Our target is tritrans,polycis-undecaprenyl-diphosphate synthase (geranylgeranyl-diphosphate specific), an enzyme that builds long isoprenoid chains. The site is mostly helical, with one stretch rich in aromatic and small hydrophobic residues and another rich in arginines.

Here is the target sequence: MAVESVRNGNGGIKSDAIRRALNFVGWARGRAYTAYEKQLKEEIAARKLPEHVAIIMDGNRRYARKLGLSTDEGYDYGAGITERVIEWCFEYGVKQLTLYAFSIENFSRTEEELEKLFELMRTEFDKICVDERFHKNEVHMRVIGNISLLPESVRAAIRRAEAATERYTKFTLFVAVAYSGRMEIVDSMRLIAHLVQRGLLAPEEIDEETIARHLYISQIAEETDAASSGAKTPVDLIIRTGGELRISNFVPWQALGNECTAYFCAPFWPEFRRLDLLRAIRTYQEREDERRPRSPSRVSDLKRLLRRDA

We start from this 64-residue minibinder: LKDIDFIDDFEDPEEAKERIRLALEITIADLESGEEEFPIPGEENKYLTKEETEDFIKFLKRQL

The predicted pose of the binder on its target:
């Protein structure tokens, strides 16, 4: 009687042992992933960081189509990633971020889609006023672009978000809305032409720095007394999601003139991961190491060769 | 295992090393088979991409 019930107990013991082994494997691989992520962060922290990162947030509509979601749901997921990326940039010590949120070319979309995008914009800008992460991390937010093209409701939300964050200095976020990189250059040229017409600048004084000083970020940095006075116009790293291998009318002077690192990745914006950001920064760091001479003795040796009869 | 610091949490680190090595070998085999996607810890329904998985496998192999 008792002997026969023991065989059933043995079957239960073997099943429990297998389950415990699988639980240990699951636990160990999760802990190993944490160690991997920590190692990547330490590697990045030991090297030069990009000061100004710019992101083209592409693929929201394609993400929605891929998953059978509405376009609105795709934009909502994208907004959620945007909030996390801002936090990750702050965590990693990136001090300035420019996001390409809405281009001039996007005005060619249907009236129905534009209305949804404008409602999303209004909502997201208003959320900044109460967002604990923006205030805890002291994120200074400014919009660049031709905002006069936007509905008043969106413009009002922008003004509220800028006012709510205007005193912060730890991290600077520029959001490009109704933006065209080519029009930014045109706008700078108009400012310069006005100065020349008023006799405040001679044509012969116009150089690359003159143009750089009249771009949107530079004009914002000059107009504020403290909050964004340290903002940098040159872009160090451009990231584009969604599989496209092009920069598309985004920060052309700031990127090209600075020979920025470009990182193109396949994930759609809602699929963008912390690890993608870390790998983009690592790519920047690898290219910086290749650009800059490291050995003073190399320079010294070359100088000796140039003075061969000395 | 030199880059994995949680082994110090065990009472018998040498026994823990062998169990952890086996767990990592199983993990590598599962990921290399292509039949299992690695779930990102703390993120529901999100997984490593193929490229991220390959980089993670390289890290795991360095620990062995």
């Amino acid at each position: 009687m008792a002997v026969e019930s023991v065989r059933n107990g043995n079957g239960g013991i073997k099943s429990d042992a297998i389950r415990r082994a699988l639980n240990f494997v699951g636990w160990a691989r999760g802990r190993a992933y944490t160690a991997y992520e920590k190692q990547l962060k330490e590697e990045i922290a030991a090297r030069k960081l990009p000061e100004h990162v710019a992101i083209i947030m592409d693929g929201n509509r394609r993400y929605a189509r891929k998953l059978g979601l509405s376009t609105d749901e795709g934009y909502d997921y994208g907004a959620g990633i945007t909030e996390r990326v801002i936090e990750w940039c702050f965590e990693y010590g990136v001090k300035q971020l420019t996001l390409y949120a809405f281009s001039i070319e996007n005005f060619s979309r249907t009236e129905e889609e534009l209305e949804k995008l404008f409602e999303l914009m209004r909502t997201e800008f208003d959320k900044i006023c109460v967002d604990e992460r923006f205030h805890k991390n002291e994120v200074h937010m400014r919009v660049i672009g031709n905002i006069s093209l936007l509905p008043e409701s969106v413009r009002a939300a922008i003004r509220r978000a800028e006012a709510a964050t205007e005193r912060y200095t730890k991290f600077t976020l520029f959001v490009a809305v109704a933006y065209s990189g080519r029009m930014e250059i045109v706008d700078s040229m108009r400012l310069i032409a006005h100065l020349v017409q008023r006799g405040l600048l001679a044509p012969e004084e116009i150089d690359e720095e003159t143009i750089a000083r009249h771009l949107y970020i530079s004009q914002i940095a000059e107009e504020t007394d403290a909050a964004s006075s340290g903002a940098k116009t040159p872009v160090d790293l451009i990231i584009r999601t969604g599989g496209e291998l092009r920069i598309s009318n985004f920060v052309p002077w700031q990127a090209l003139g600075n020979e920025c690192t470009a990182y193109f990745c396949a994930p759609f914006w809602p699929e963008f991961r912390r690890l993608d950001l870390l790998r983009a920064i690592r790519t920047y760091q690898e290219r910086e190491d290749e650009r800059r001479p490291r050995s003073p003795s190399r320079v010294s040796d070359l100088k000796r060769l140039l003075r061969r009869d000395a | 295992l030199k880059d994995i610091d949680f082994i110090d949490d065990f009472e018998d680190p040498e026994e823990a090393k062998e169990r952890i090595r086996l767990a990592l070998e199983i993990t590598i085999a599962d990921l290399e088979s292509g039949e299992e996607e690695f779930p990102i810890p703390g993120e529901e329904n999100k997984y490593l991409t193929k490229e991220e998985t390959e980089d993670f496998i390289k890290f795991l192999k360095r620990q062995l």

The binder's opening loop and first helix lie along the target from Phe24 to Arg31. Its middle loop meets target Tyr33 and Arg273, and its second helix reaches Tyr36 and Arg279. All the structures are computed, so every effect on binding is a prediction rather than a measurement. We compare each mutant with the parent sequence, meaning the best design so far.

## Mutant 1: positions 9 and 40

We change aspartate 9 to tryptophan and isoleucine 40 to methionine, and predicted binding is weaker. In the parent, Asp9 forms a salt bridge with target Arg31, while Ile40 rests against target Tyr33 and Arg273. Tryptophan cannot keep that bridge, but the mutant has no reliable placement on the target, and we cannot blame either change alone.

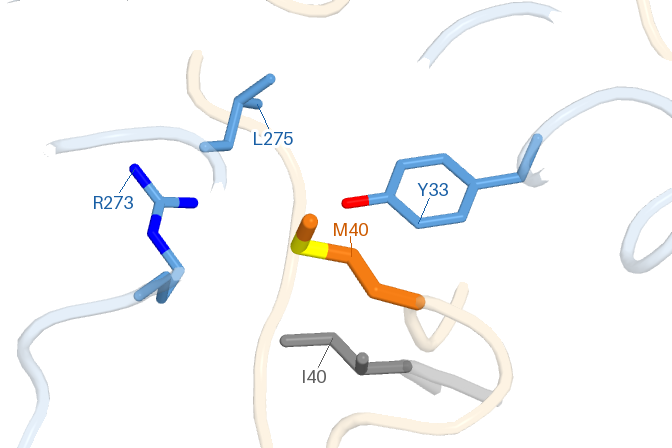
Isoleucine 40 to methionine, with the old side chain gray, the new one orange, and target Tyr33, Arg273 and Leu275 blue. Here and below, any dashes link polar atoms that lie close in one sampled model; the discussion ignores those that don't recur across predictions.

## Mutant 2: positions 46 and 60

Changing lysine 46 to leucine and leucine 60 to lysine is predicted to impair binding. Lys46 originally leans on target Arg273, near the like charge of Arg84, and Leu60 only grazes target Ala32. Removing a repulsion might seem helpful, but the new complex is too uncertain to show why the pair loses.

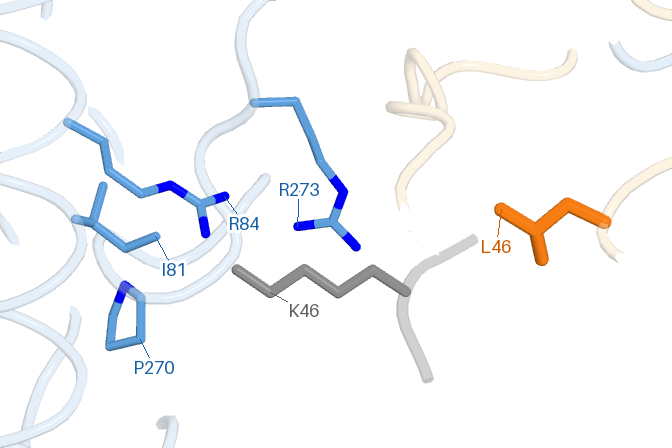
Lysine 46 to leucine, overlaid on the parent's pose near target Arg84 and Arg273.

## Mutant 3: position 56

Phenylalanine 56 to methionine leaves predicted binding about the same. From the second helix, the ring touches target Ala32, Tyr33 and Tyr36, and methionine keeps both tyrosines. A flexible hydrophobic chain can apparently stand in here, though the parent sequence stays as it is.

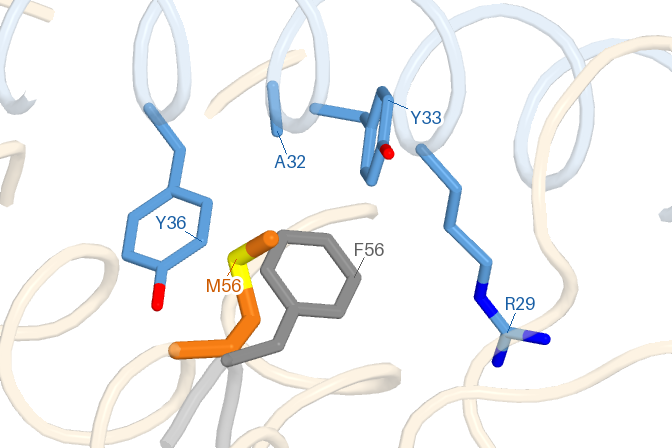
Phenylalanine 56 to methionine, beside target Ala32, Tyr33 and Tyr36.

## Mutant 4: position 47

With tyrosine 47 to lysine, the design is predicted to bind more weakly. Tyr47 hydrogen-bonds to target Arg273 through its backbone, which lysine could also do. Perhaps the ring supports the middle loop's shape, but we have no dependable model of the mutant complex to check.

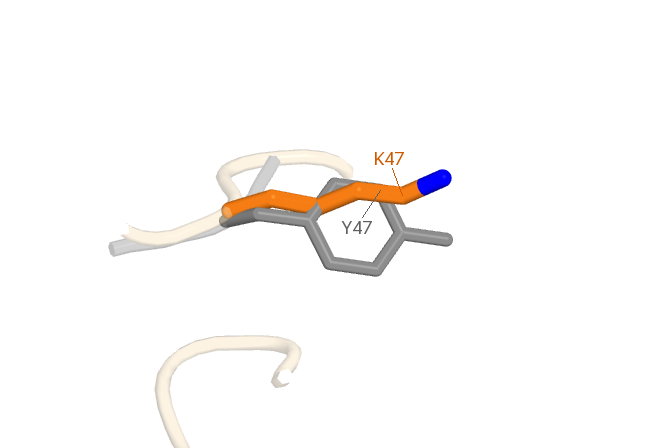
Tyrosine 47 to lysine, superimposed on the parent's pose with no target residue near enough to draw.

## Mutant 5: positions 26 and 52

Next come isoleucine 26 to tryptophan and glutamate 52 to tyrosine, and predicted binding is essentially unchanged. In the parent, Ile26 contacts target Val25, and Glu52 lies against target Leu275, close to the negative Asp276. Where the new rings would sit is uncertain, so we cannot say that they fit. Neither is kept.

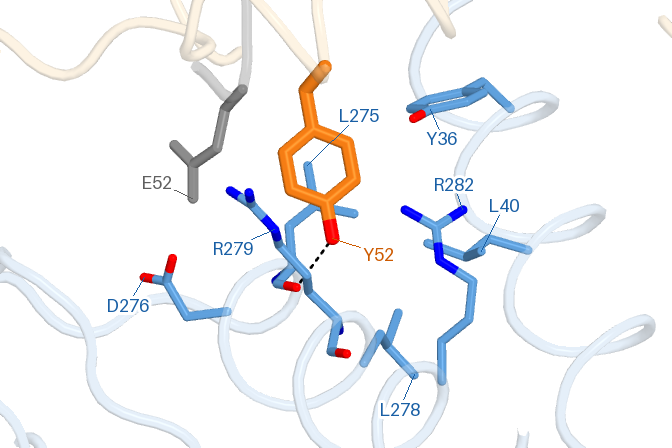
Glutamate 52 to tyrosine, with target residues including Leu275, Asp276 and Arg279.

## Mutant 6: position 7

Isoleucine 7 to valine is predicted to improve binding. This removes one carbon from the opening loop, but neither residue touches the target consistently, so the contacts do not explain the gain. Val7 enters the parent sequence.

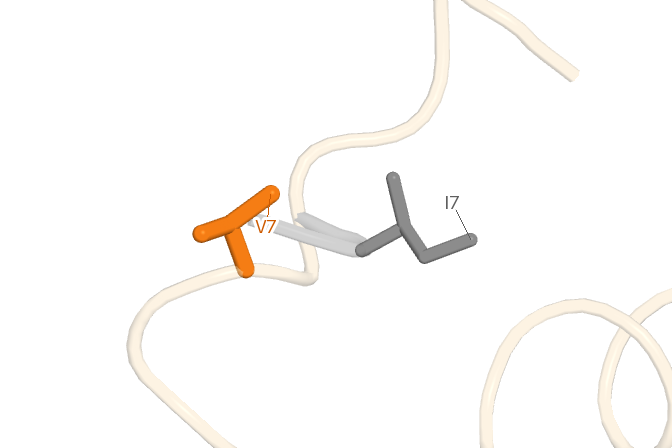
Isoleucine 7 to valine, with no target residue close enough to show.

## Mutant 7: position 10

When we change phenylalanine 10 to isoleucine, predicted binding is weaker. Phe10 nestles against target Phe24 and Trp27, and a smaller, branched side chain may cover those rings less well. That remains an inference, since the mutant cannot be placed with confidence.

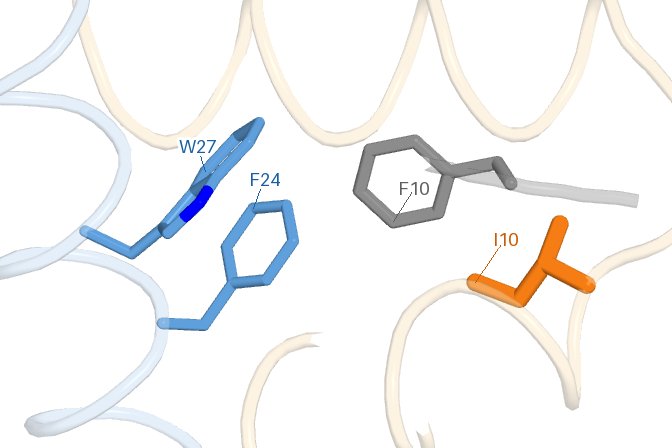
Phenylalanine 10 to isoleucine, overlaid on the parent's pose beside target Phe24 and Trp27.

## Mutant 8: positions 19 and 49

The mutant combining arginine 19 to lysine and threonine 49 to aspartate is predicted to bind more tightly. Position 19, in the first helix, touches target Phe24 either way. In the middle loop, Thr49 only brushes target Arg273 and Arg279, whereas Asp49 forms salt bridges with both. Binder Glu51 also gains a bridge to Arg279. Charge pairing is a plausible reason, although this mutant does not separate the two changes. Both carry forward.

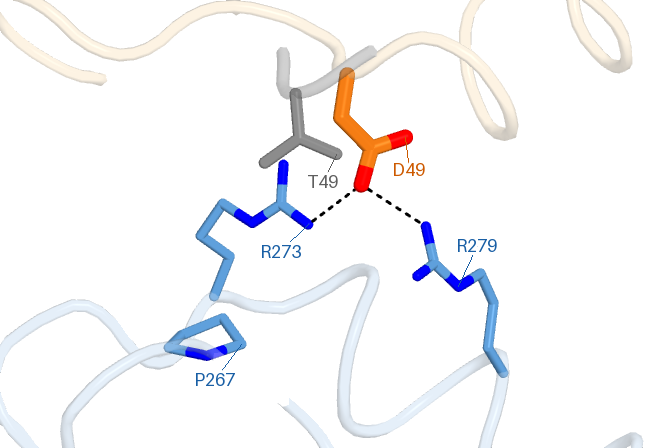
Threonine 49 to aspartate, near target Pro267, Arg273 and Arg279.

## Mutant 9: position 4

Isoleucine 4 to leucine makes little difference to predicted binding. Ile4 sits against target Ala32, while leucine only skims Ala32 and Ala35. Binder Phe6 picks up target Trp27 and Arg31, but binder Asp5, Ile20 and Glu43 each lose an interaction. These shifts may cancel, and we keep Ile4.

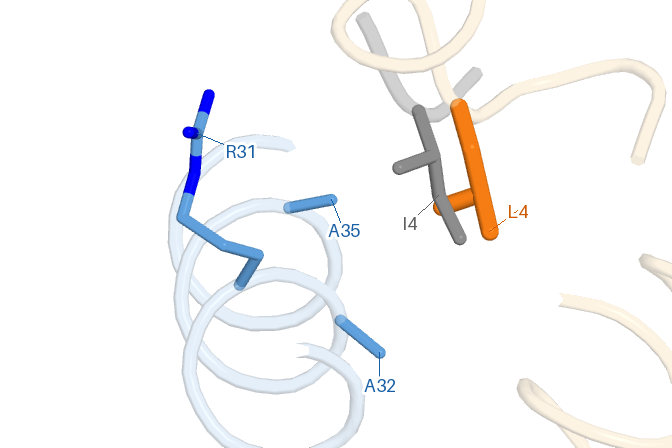
Isoleucine 4 to leucine, beside target Arg31, Ala32 and Ala35.

## Mutant 10: positions 20 and 40

Together, isoleucine 20 to serine and isoleucine 40 to leucine are predicted to impair binding. Ile20 covers target Phe24 and Trp27, whereas the small, polar serine hardly reaches Phe24. Leu40 preserves the contact with target Tyr33. Lost hydrophobic packing is a likely cause, but the changes are not isolated, and binder Glu43 also loses its bridge to target Arg84.

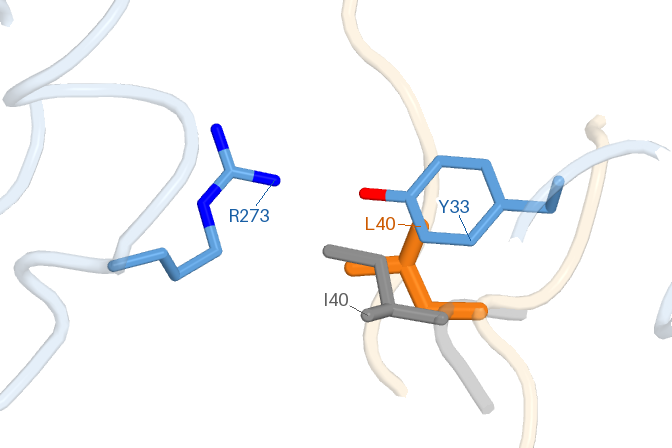
Isoleucine 40 to leucine, next to target Tyr33 and Arg273.

## Mutant 11: position 52

We change glutamate 52 to aspartate, and predicted binding is much stronger. In the current parent, Glu52 bridges to target Arg273 and Arg279 but also lies near the negative Asp276. Aspartate, one methylene shorter, keeps both bridges and the contact with target Leu275 without that close approach, which suggests attraction with less repulsion.

Binder Glu43 also trades its bridge to target Arg84 for contacts with Trp88, Arg273 and the Arg274 backbone, while binder Glu36 loses its bridge to target Arg29. Asp52 joins the parent sequence.

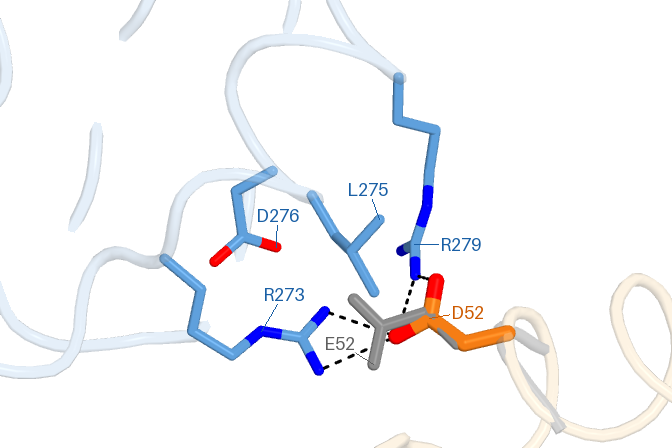
Glutamate 52 to aspartate, among target Arg273, Leu275, Asp276 and Arg279.

## Mutant 12: positions 4 and 37

Pairing isoleucine 4 to leucine with glutamate 37 to arginine leaves predicted binding roughly level. Leucine again loosens the contact with target Ala32 as binder Phe6 gains packing. Position 37 has no lasting target contact with either charge. Neither change is adopted.

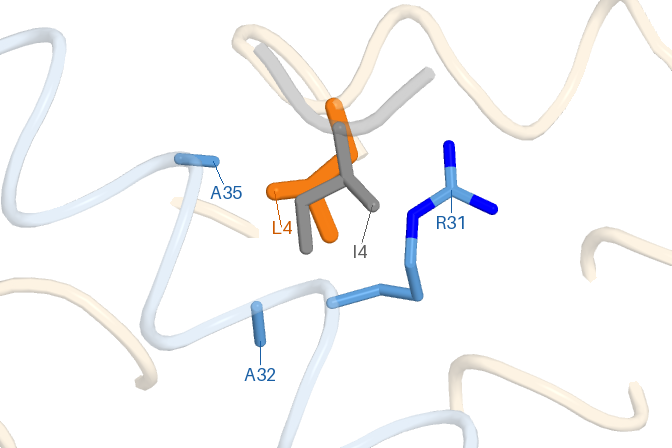
Isoleucine 4 to leucine in this double mutant, near target Arg31, Ala32 and Ala35.

## Mutant 13: position 49

Aspartate 49 to proline is predicted to impair binding severely. Proline still touches target Arg273, but the salt bridges to Arg273 and Arg279 vanish, and binder Ile26 and Glu43 lose packing. Since proline also constrains the backbone, either charge or loop shape could be responsible.

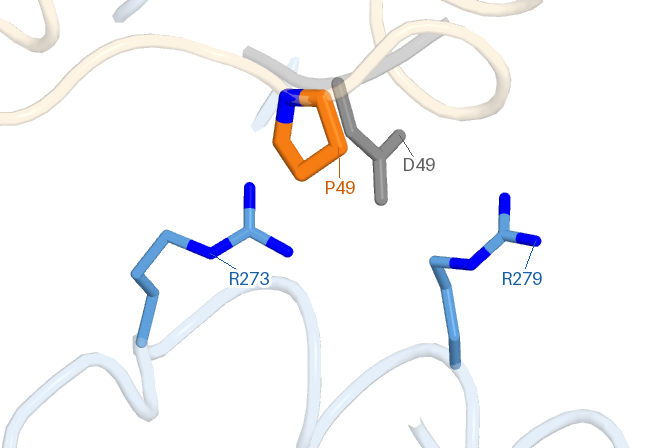
Aspartate 49 to proline, beside target Arg273 and Arg279.

## Mutant 14: position 49 again

With aspartate 49 to alanine, the design is predicted to bind far more weakly. Alanine loses both bridges and scarcely reaches target Arg273, while binder Glu43 loses its contacts with target Trp88 and Arg274. Alanine lacks proline's backbone constraint, so the missing carboxylate is probably the shared cause. Asp49 stays.

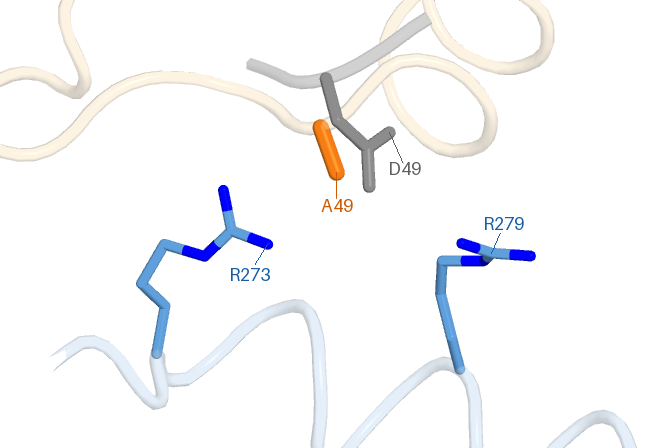
Aspartate 49 to alanine, beside target Arg273 and Arg279.

## Mutant 15: positions 4 and 52

We combine isoleucine 4 to glutamate with aspartate 52 to arginine, and predicted binding is much weaker. Glu4 gives up the packing against target Arg31 and Ala32. Arg52 pairs with target Asp276, but forfeits both arginine bridges and puts positive charge near Arg279. The binder also shifts, losing first-helix contacts with target Phe24 and Val25. The charge reversal probably hurts, though both changes may contribute.

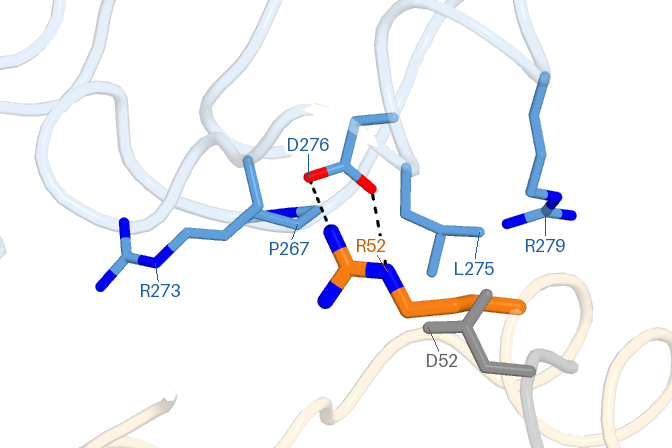
Aspartate 52 to arginine, with target residues including Arg273, Asp276 and Arg279.

## What this target wants

The best design is mutant 11, which carries Val7, Lys19, Asp49 and Asp52. Its interface is modelled with confidence, and it is predicted to bind far more tightly than the start.

Its sequence is: LKDIDFVDDFEDPEEAKEKIRLALEITIADLESGEEEFPIPGEENKYLDKEDTEDFIKFLKRQL

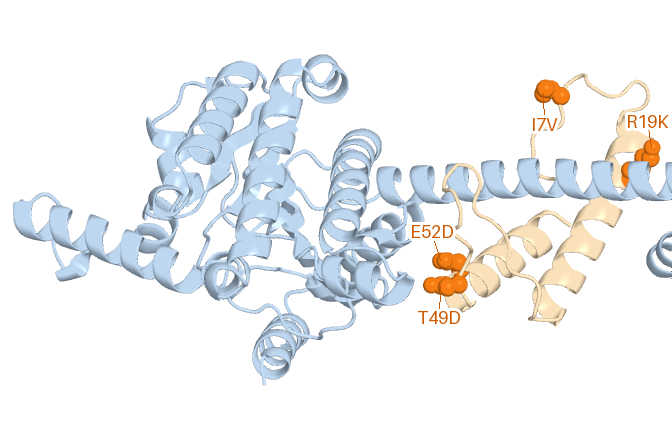
The whole final complex, with the target pale blue, the binder pale orange, and side chains that differ from the start as orange spheres.

The predictions favor short acidic side chains facing target Arg273 and Arg279. At binder position 49, aspartate does far better than alanine or proline, despite lying near target Asp276. At position 52, it does far better than glutamate, so length matters even when charge is unchanged.

They also favor keeping hydrophobic cover, with binder Phe10 and Ile20 over target Phe24 and Trp27. Binder Phe38, Ile40, Pro41, Phe56 and Phe59 surround target Tyr33 and Tyr36, with methionine tolerated at 56. Binder Thr27 and Asp30 supply polar partners for target Arg29, though no mutant tests them. Valine at 7 and tyrosine at 47 are preferred over the alternatives tried, for reasons the contacts leave open.

Above all, the predictions argue against removing the carboxylate at 49. Less certainly, they discourage losing the ring at 10 and, judging from paired changes, placing a small polar residue at 20 or a positive one at 52.